A helical minibinder against Myosin-3

The target is a protein designated Myosin-3, from Helicobacter pylori, and the chain used here may be a single domain of it. Its binding site is largely helical, combining aliphatic side chains and tyrosines with lysines and acidic residues.

Target sequence: MNYGFVPQTHHAVDLIASVLSDSKYYLESLYNKASQELSDKKSDKGEKLAELFDLLFEYVKDNKFERLKEPSAYDSTCKKLYPEQNTSGKMQRVVLIGYTYDKKTTYYTIVDMGS

The binder is a 71-residue miniprotein that meets this site mainly through its second helix.

Starting sequence: SLLRRAMRKRRAALRKFERDVAKANRKAARKLRKASGKKTRARLRKEHKDDLIDAVIEYQLDLFDIAKELN

This is the structural model for those sequences.
Amino acid sequence: MNYGFVPQTHHAVDLIASVLSDSKYYLESLYNKASQELSDKKSDKGEKLAELFDLLFEYVKDNKFERLKEPSAYDSTCKKLYPEQNTSGKMQRVVLIGYTYDKKTTYYTIVDMGS
Amino acid sequence: SLLRRAMRKRRAALRKFERDVAKANRKAARKLRKASGKKTRARLRKEHKDDLIDAVIEYQLDLFDIAKELN
Repeated sequence: MNYGFVPQTHHAVDLIASVLSDSKYYLESLYNKASQELSDKKSDKGEKLAELFDLLFEYVKDNKFERLKEPSAYDSTCKKLYPEQNTSGKMQRVVLIGYTYDKKTTYYTIVDMGS
Repeated sequence: SLLRRAMRKRRAALRKFERDVAKANRKAARKLRKASGKKTRARLRKEHKDDLIDAVIEYQLDLFDIAKELN
């Protein structure tokens, strides 16, 4: 009987599958965690989470997810990487392109304004 | 070798994930034992779900990092 190995591994896989099956909530949670970590200047997790989000978004099957268009300047679909940044002037970098769910909920594009 | 090191890291990531899940379950059990009222219990169940999702996100990130090392 392989109860010590099979049940533990099986339960982990079942839990992961259950979490990922609610893609709306999972991707929202990942976006929020990425946004939080990106705003922490002492963390290197934010950029990695943003990369993971980009990868997973390409494979999501729920067609209610729509990626925003990459902005050329700071606009109403954006939010600042750091709260203290100034939104006037030239946008320095798009850090994480946002998305909408079901054409109603907007998860804003995170941009670095440089100062 | 790179592959052997990656396999060790994948096993370690899985063990960490399992520990994080066990921790989340124990925390939720302790809080629910002390809780009264429907609103408090609903809040605690949502907190538990969010703790589990965080564990899954951390596990996915660990696997993502390991995969990047192979490339």

On the target, Leu15, Ile16 and Val19 offer a nonpolar surface, which continues through Tyr25, Tyr26 and Leu30 to Leu52, Leu55 and Leu56. Lys33, Lys45 and Lys48 supply positive charge, and Asp22 and Glu51 negative charge.

All structures and effects on binding described here come from computational prediction, not from experiment. Each round makes one substitution in the parent sequence, meaning the best design so far, and is judged against it.

Round 1 makes Glu58Lys in the binder's second helix, and predicted affinity is lower. The glutamate forms salt bridges with target Lys33 and Lys45, whereas the lysine finds no lasting partner, and neighbouring binder Ile57 loses touch with Lys33. Reversing the charge probably turns attraction into repulsion.

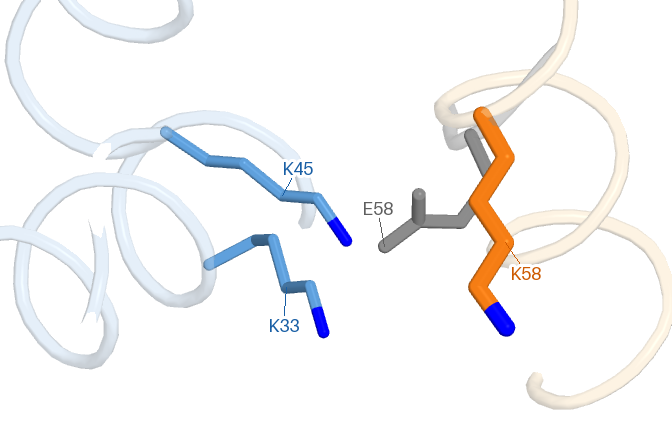
Glu58Lys beside target Lys33 and Lys45, with the old side chain in gray, the new one in orange and target residues in blue. Each close-up shows one of several predicted models, with close polar atoms joined by dashes; some don't hold up in repeat predictions, and the text doesn't count them.

Round 2 introduces Val56Trp in the same helix. Predicted affinity is far lower. The valine rests against target Ile16, Val19 and Tyr26, but with tryptophan no reliable bound arrangement emerges. The indole ring is presumably too large for this space, even though it is hydrophobic.

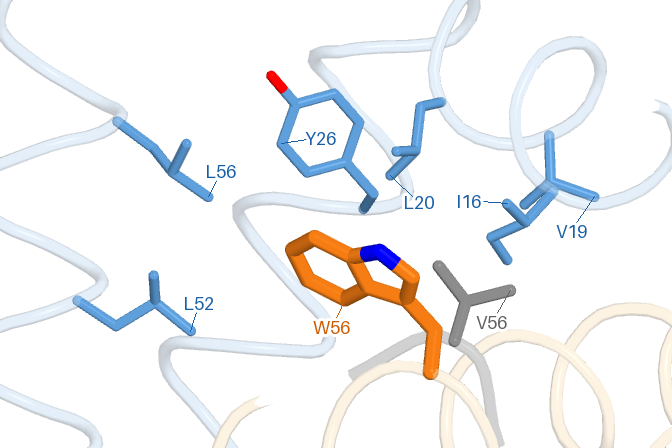
Val56Trp among target Ile16, Val19, Leu20, Tyr26, Leu52 and Leu56.

In round 3, Ile57Val lowers predicted affinity. The isoleucine lies against target Tyr26, Ser29, Leu30 and Lys33, and valine, one carbon smaller, no longer reaches Ser29. Other contacts lapse too, including the salt bridge from binder Glu58 to target Lys33, which suggests that the isoleucine helps to seat the surrounding helix.

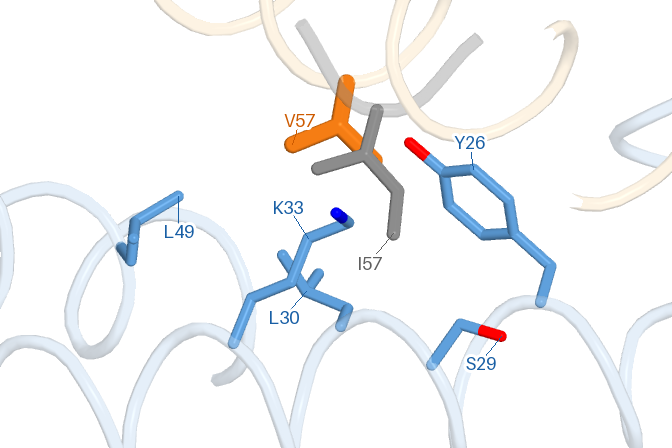
Ile57Val with target Tyr26, Ser29, Leu30 and Lys33.

Val56Leu, in round 4, gives much lower predicted affinity. Leucine keeps target Tyr26 but exchanges Ile16 and Val19 for Leu20, and the binder shifts. In its first helix, Phe17 and Val21 both lose target Leu15, and Phe17 also loses Ala12. One extra carbon and a different branch point appear sufficient to disturb the fit.

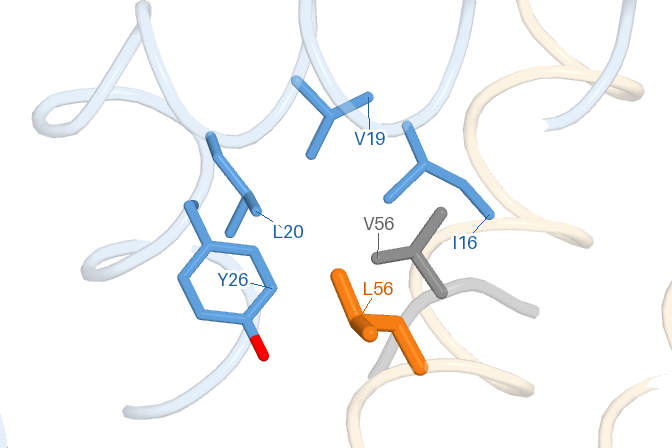
Val56Leu with target Ile16, Val19, Leu20 and Tyr26.

Round 5 tests Ile57Gln, and predicted affinity is far lower. The isoleucine's packing around target Tyr26 and Leu30 gives way to a complex that cannot be modelled with confidence. A likely reason is the cost of taking a polar amide out of water and setting it against mostly nonpolar atoms.

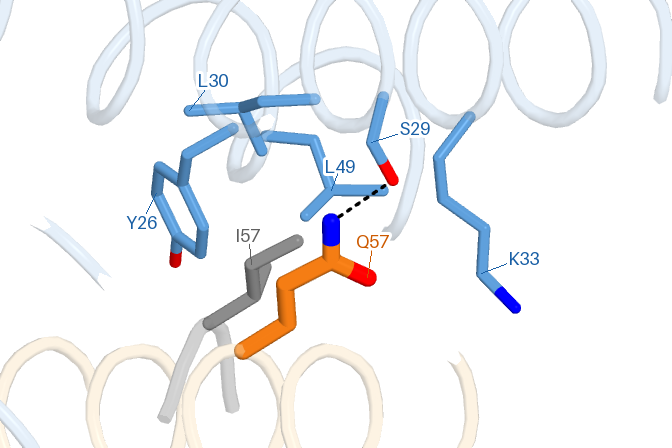
Ile57Gln near target Tyr26, Ser29, Leu30 and Lys33.

Round 6 makes Ile53Val in the second helix, and predicted affinity is higher. Valine retains target Tyr25 and Tyr26 while releasing Val19 in this model. Binder Gln60 gains packing against target Leu52 and Leu56, although binder Lys46 loses its hydrogen bond to Tyr25. The smaller side chain may let the helix settle more favourably. This variant becomes the parent sequence.

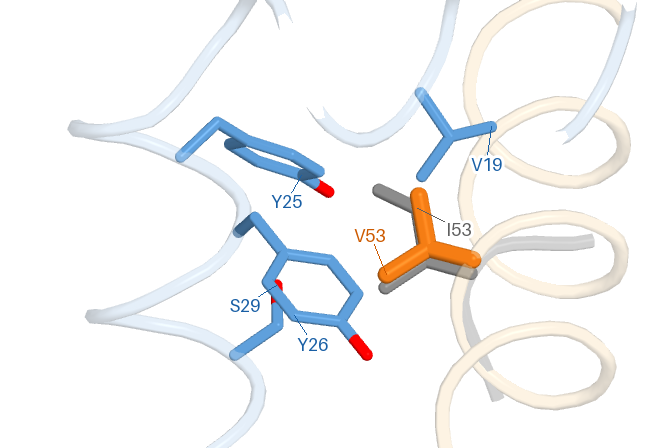
Ile53Val with target Val19, Tyr25, Tyr26 and Ser29.

With Asp54Glu at the adjacent position, round 7 yields lower predicted affinity. Either acid forms a salt bridge with target Lys33, but with glutamate, binder Ile57 and Glu58 stop packing against that lysine, and binder Gln60 loses target Leu56. The longer side chain may hold the lysine in a less useful position.

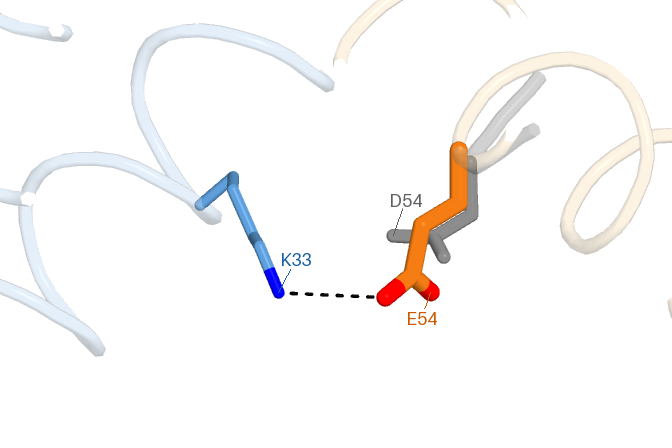
Asp54Glu beside target Lys33.

Round 8 brings Gln60Asn, further along the second helix, and predicted affinity is much lower. Asparagine preserves the hydrogen bond to target Tyr26 but gives up Leu52 and Leu56, and renewed contact between binder Val53 and target Val19 does not compensate. Glutamine seems to have the length to donate or accept a hydrogen bond while also covering the leucines.

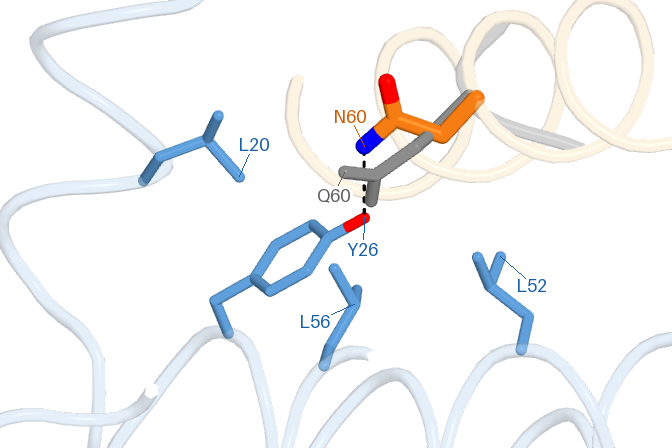
Gln60Asn among target Leu20, Tyr26, Leu52 and Leu56.

In round 9, Phe17Leu in the first helix gives higher predicted affinity. Phenylalanine touches target Ala12, Leu15 and Ile16, and leucine only Ile16. Binder Gln60 adds packing against target Tyr26, while binder Val56 loses Ile16. These contacts do not clearly explain the gain, though less bulk may ease the approach of the second helix. Leu17 joins Val53 in the parent sequence.

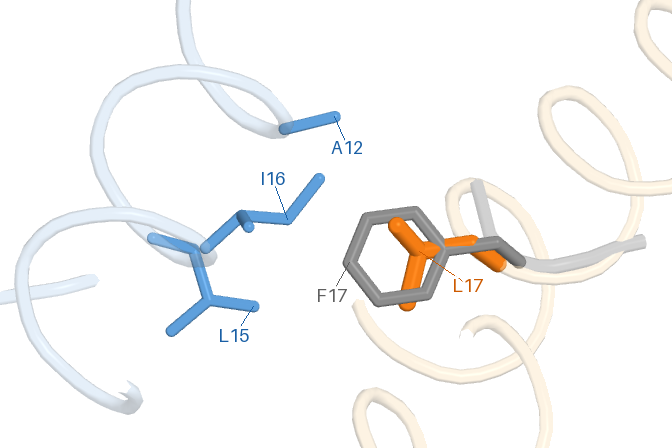
Phe17Leu with target Ala12, Leu15 and Ile16.

Round 10 applies Ile57Val to this parent, and predicted affinity is far lower. Valine holds target Tyr26 and Lys33 but misses both Ser29 and Leu30, and the salt bridge from binder Asp54 to Lys33 disappears. The same trimming that helps at binder position 53 thus hurts at 57, apparently because the extra carbon here fills useful space.

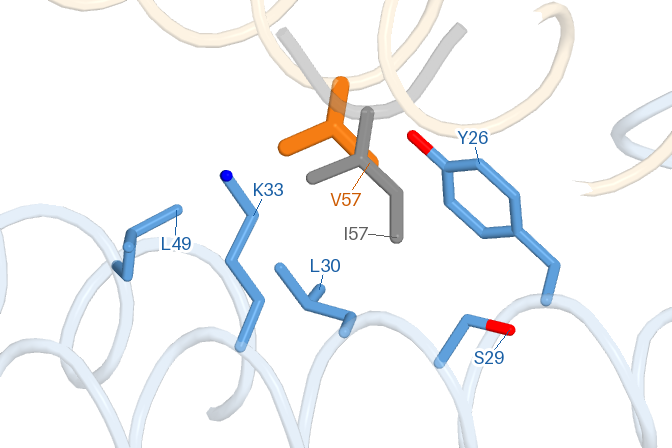
Ile57Val beside target Tyr26, Ser29, Leu30 and Lys33.

Val56Tyr follows in round 11, with much lower predicted affinity. In the parent, valine sits against target Val19 and Tyr26, while the variant has no dependable placement on the target. As with tryptophan, crowding by a large ring is the likely cause.

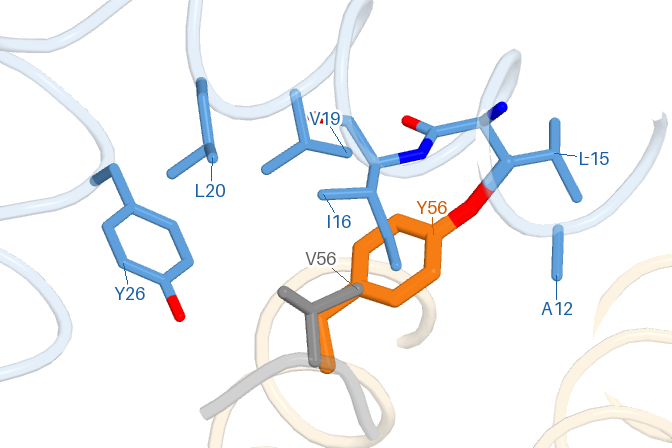
Val56Tyr among target Leu15, Ile16, Val19, Leu20 and Tyr26.

Round 12 returns to Glu58Lys, and predicted affinity is far lower. The glutamate's salt bridges to target Lys33 and Lys45 vanish, along with its packing against Lys33, and the lysine makes no stable contact in exchange. Binder Ile57 again loses Lys33. Agreement between two parent sequences supports a preference for negative charge here.

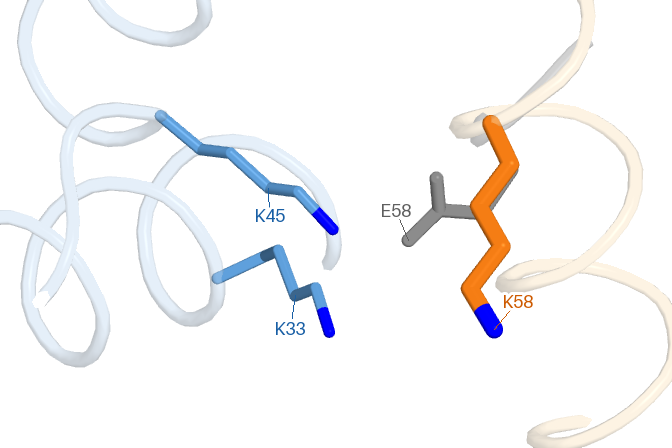
Glu58Lys with target Lys33 and Lys45.

Round 13 places Asp65Met near the end of the second helix. Predicted affinity is higher. Aspartate both packs against target Lys48 and forms a salt bridge with it, whereas methionine keeps only the packing. No new contact accounts for the gain, but methionine may cover the lysine's hydrocarbon stem better, and an exposed salt bridge is often worth little in water. Met65 is carried forward.

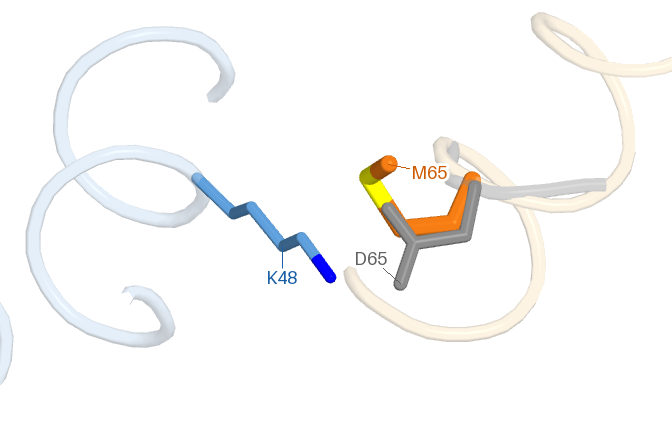
Asp65Met beside target Lys48.

In round 14, Phe64Pro at the preceding position leaves predicted affinity much lower. The phenyl ring lies against target Glu51, Leu52 and Leu55, and proline maintains none of these contacts. Binder Val53, Glu58 and Leu61 also lose some packing. Proline lacks a backbone amide hydrogen, so it may distort the helix as well as vacate the patch.

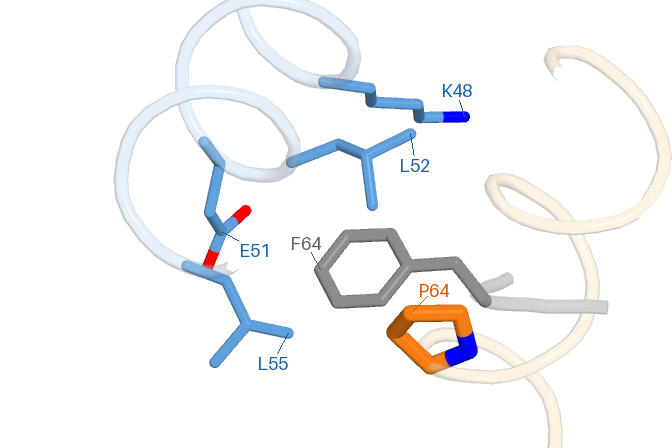
Phe64Pro with target Lys48, Glu51, Leu52 and Leu55.

Round 15 tries Phe64Trp, for which predicted affinity is far lower. Tryptophan still meets target Leu52 and Leu55 but loses Glu51. So modest a change in contacts hardly explains the size of the drop, although the wider ring may fit this surface poorly.

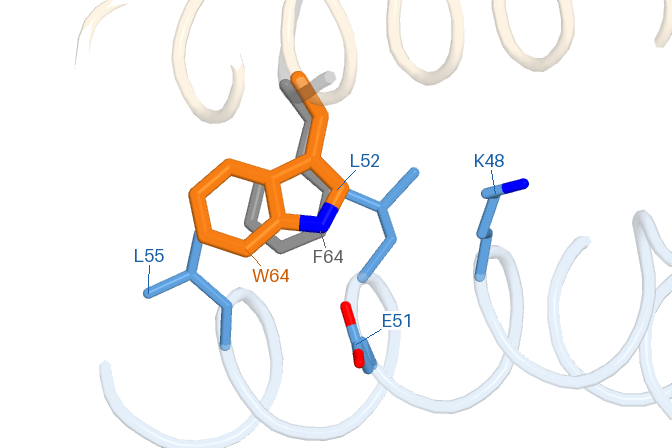
Phe64Trp near target Lys48, Glu51, Leu52 and Leu55.

Lys49Val, earlier in the second helix, gives much lower predicted affinity in round 16. Both side chains touch target Tyr25, but only lysine forms a salt bridge with Asp22 in a target loop. With no other contact lost, this ion pair is probably important, unlike the one given up at binder position 65.

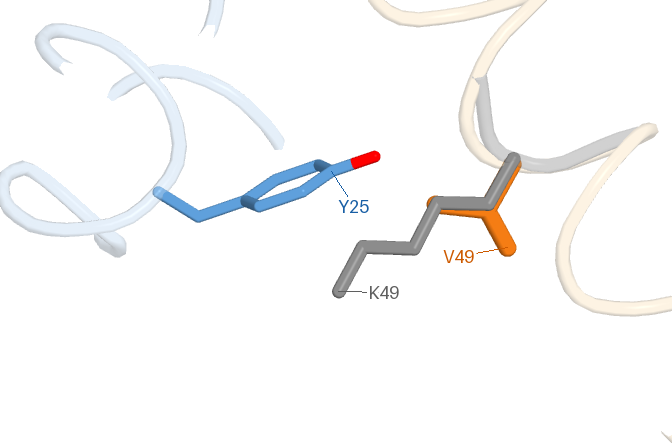
Lys49Val beside target Tyr25, with the old binder superimposed on the new pose.

Round 17 makes Val56Leu in the current parent, and predicted affinity is far lower. Valine here contacts target Leu15, Ile16, Val19 and Tyr26, and leucine trades Leu15 for Leu20. Binder Val21 also loses Leu15, and binder Tyr59 loses Ile16. As in round 4, the longer side chain seems to prop other binder residues away from the target.

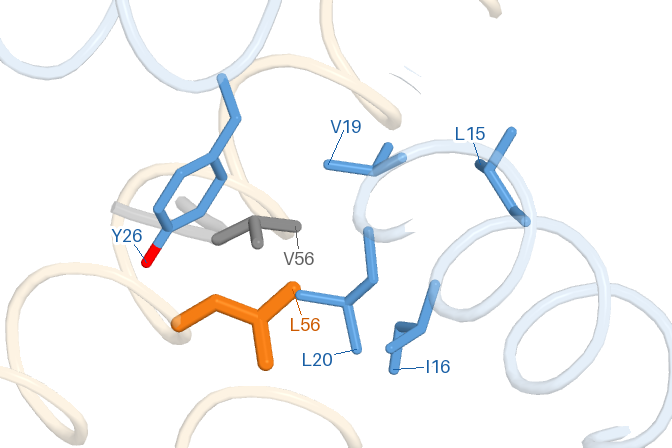
Val56Leu among target Leu15, Ile16, Val19, Leu20 and Tyr26.

Round 18 introduces Phe64Leu, and predicted affinity is about unchanged. Leucine keeps target Glu51 and Leu52 but not Leu55. Binder Lys68 gains packing against Glu51, while binder Val53 and Gln60 lose target Val19 and Leu56, respectively. An aromatic ring appears dispensable here, but leucine brings no clear advantage and the parent sequence keeps Phe64.

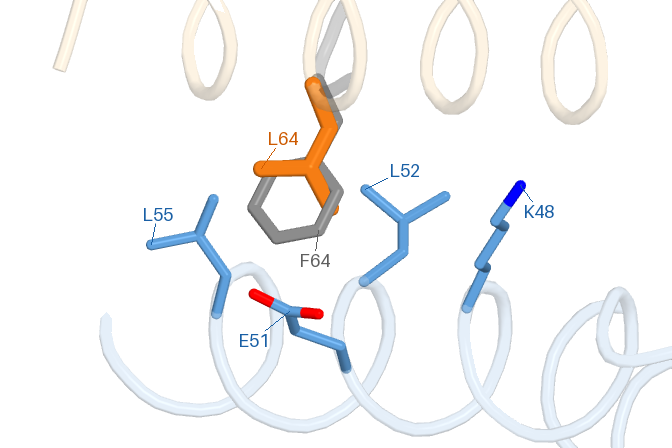
Phe64Leu with target Lys48, Glu51, Leu52 and Leu55.

The best design overall is that of round 13, which carries Phe17Leu, Ile53Val and Asp65Met. Its predicted affinity is far higher than that of the starting sequence, and its interface is modelled with confidence.

Final sequence: SLLRRAMRKRRAALRKLERDVAKANRKAARKLRKASGKKTRARLRKEHKDDLVDAVIEYQLDLFMIAKELN

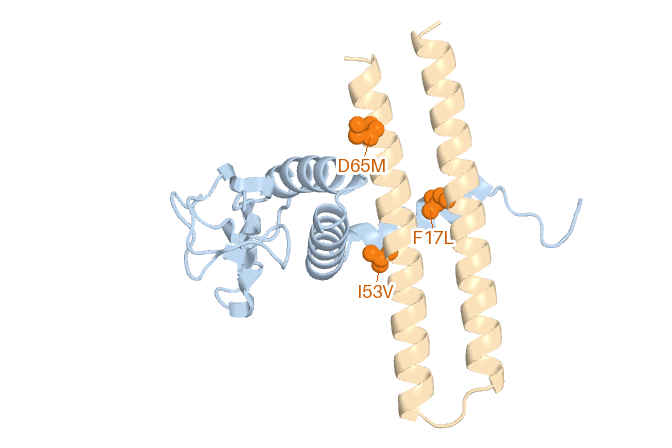
The whole final complex, with the target in pale blue, the binder in pale orange and the side chains from Phe17Leu, Ile53Val and Asp65Met as orange spheres.

Against this target, the predictions favor a helix with closely sized side chains around target Tyr26. Binder position 56 prefers a small valine, which in the final model rests on target Leu15, Ile16, Val19 and Tyr26. Position 57 prefers the full reach of isoleucine toward target Ser29 and Leu30, and position 60 a glutamine that hydrogen bonds to Tyr26 while covering Leu52 and Leu56. Further out, the models favor leucine over phenylalanine at binder position 17, valine over isoleucine at 53 and methionine over aspartate at 65, and they accept either phenylalanine or leucine at 64.

Around this core, the predictions favor complementary charges: binder Lys49 opposite target Asp22, binder Asp54 opposite Lys33, and binder Glu58 between Lys33 and Lys45. They disfavor added bulk at 56, a shorter or polar residue at 57, a shorter amide at 60, proline or tryptophan at 64, a longer acid at 54, loss of the charge at 49 and its reversal at 58. Even conservative substitutions deserve care, since a single carbon can markedly change predicted affinity at this site.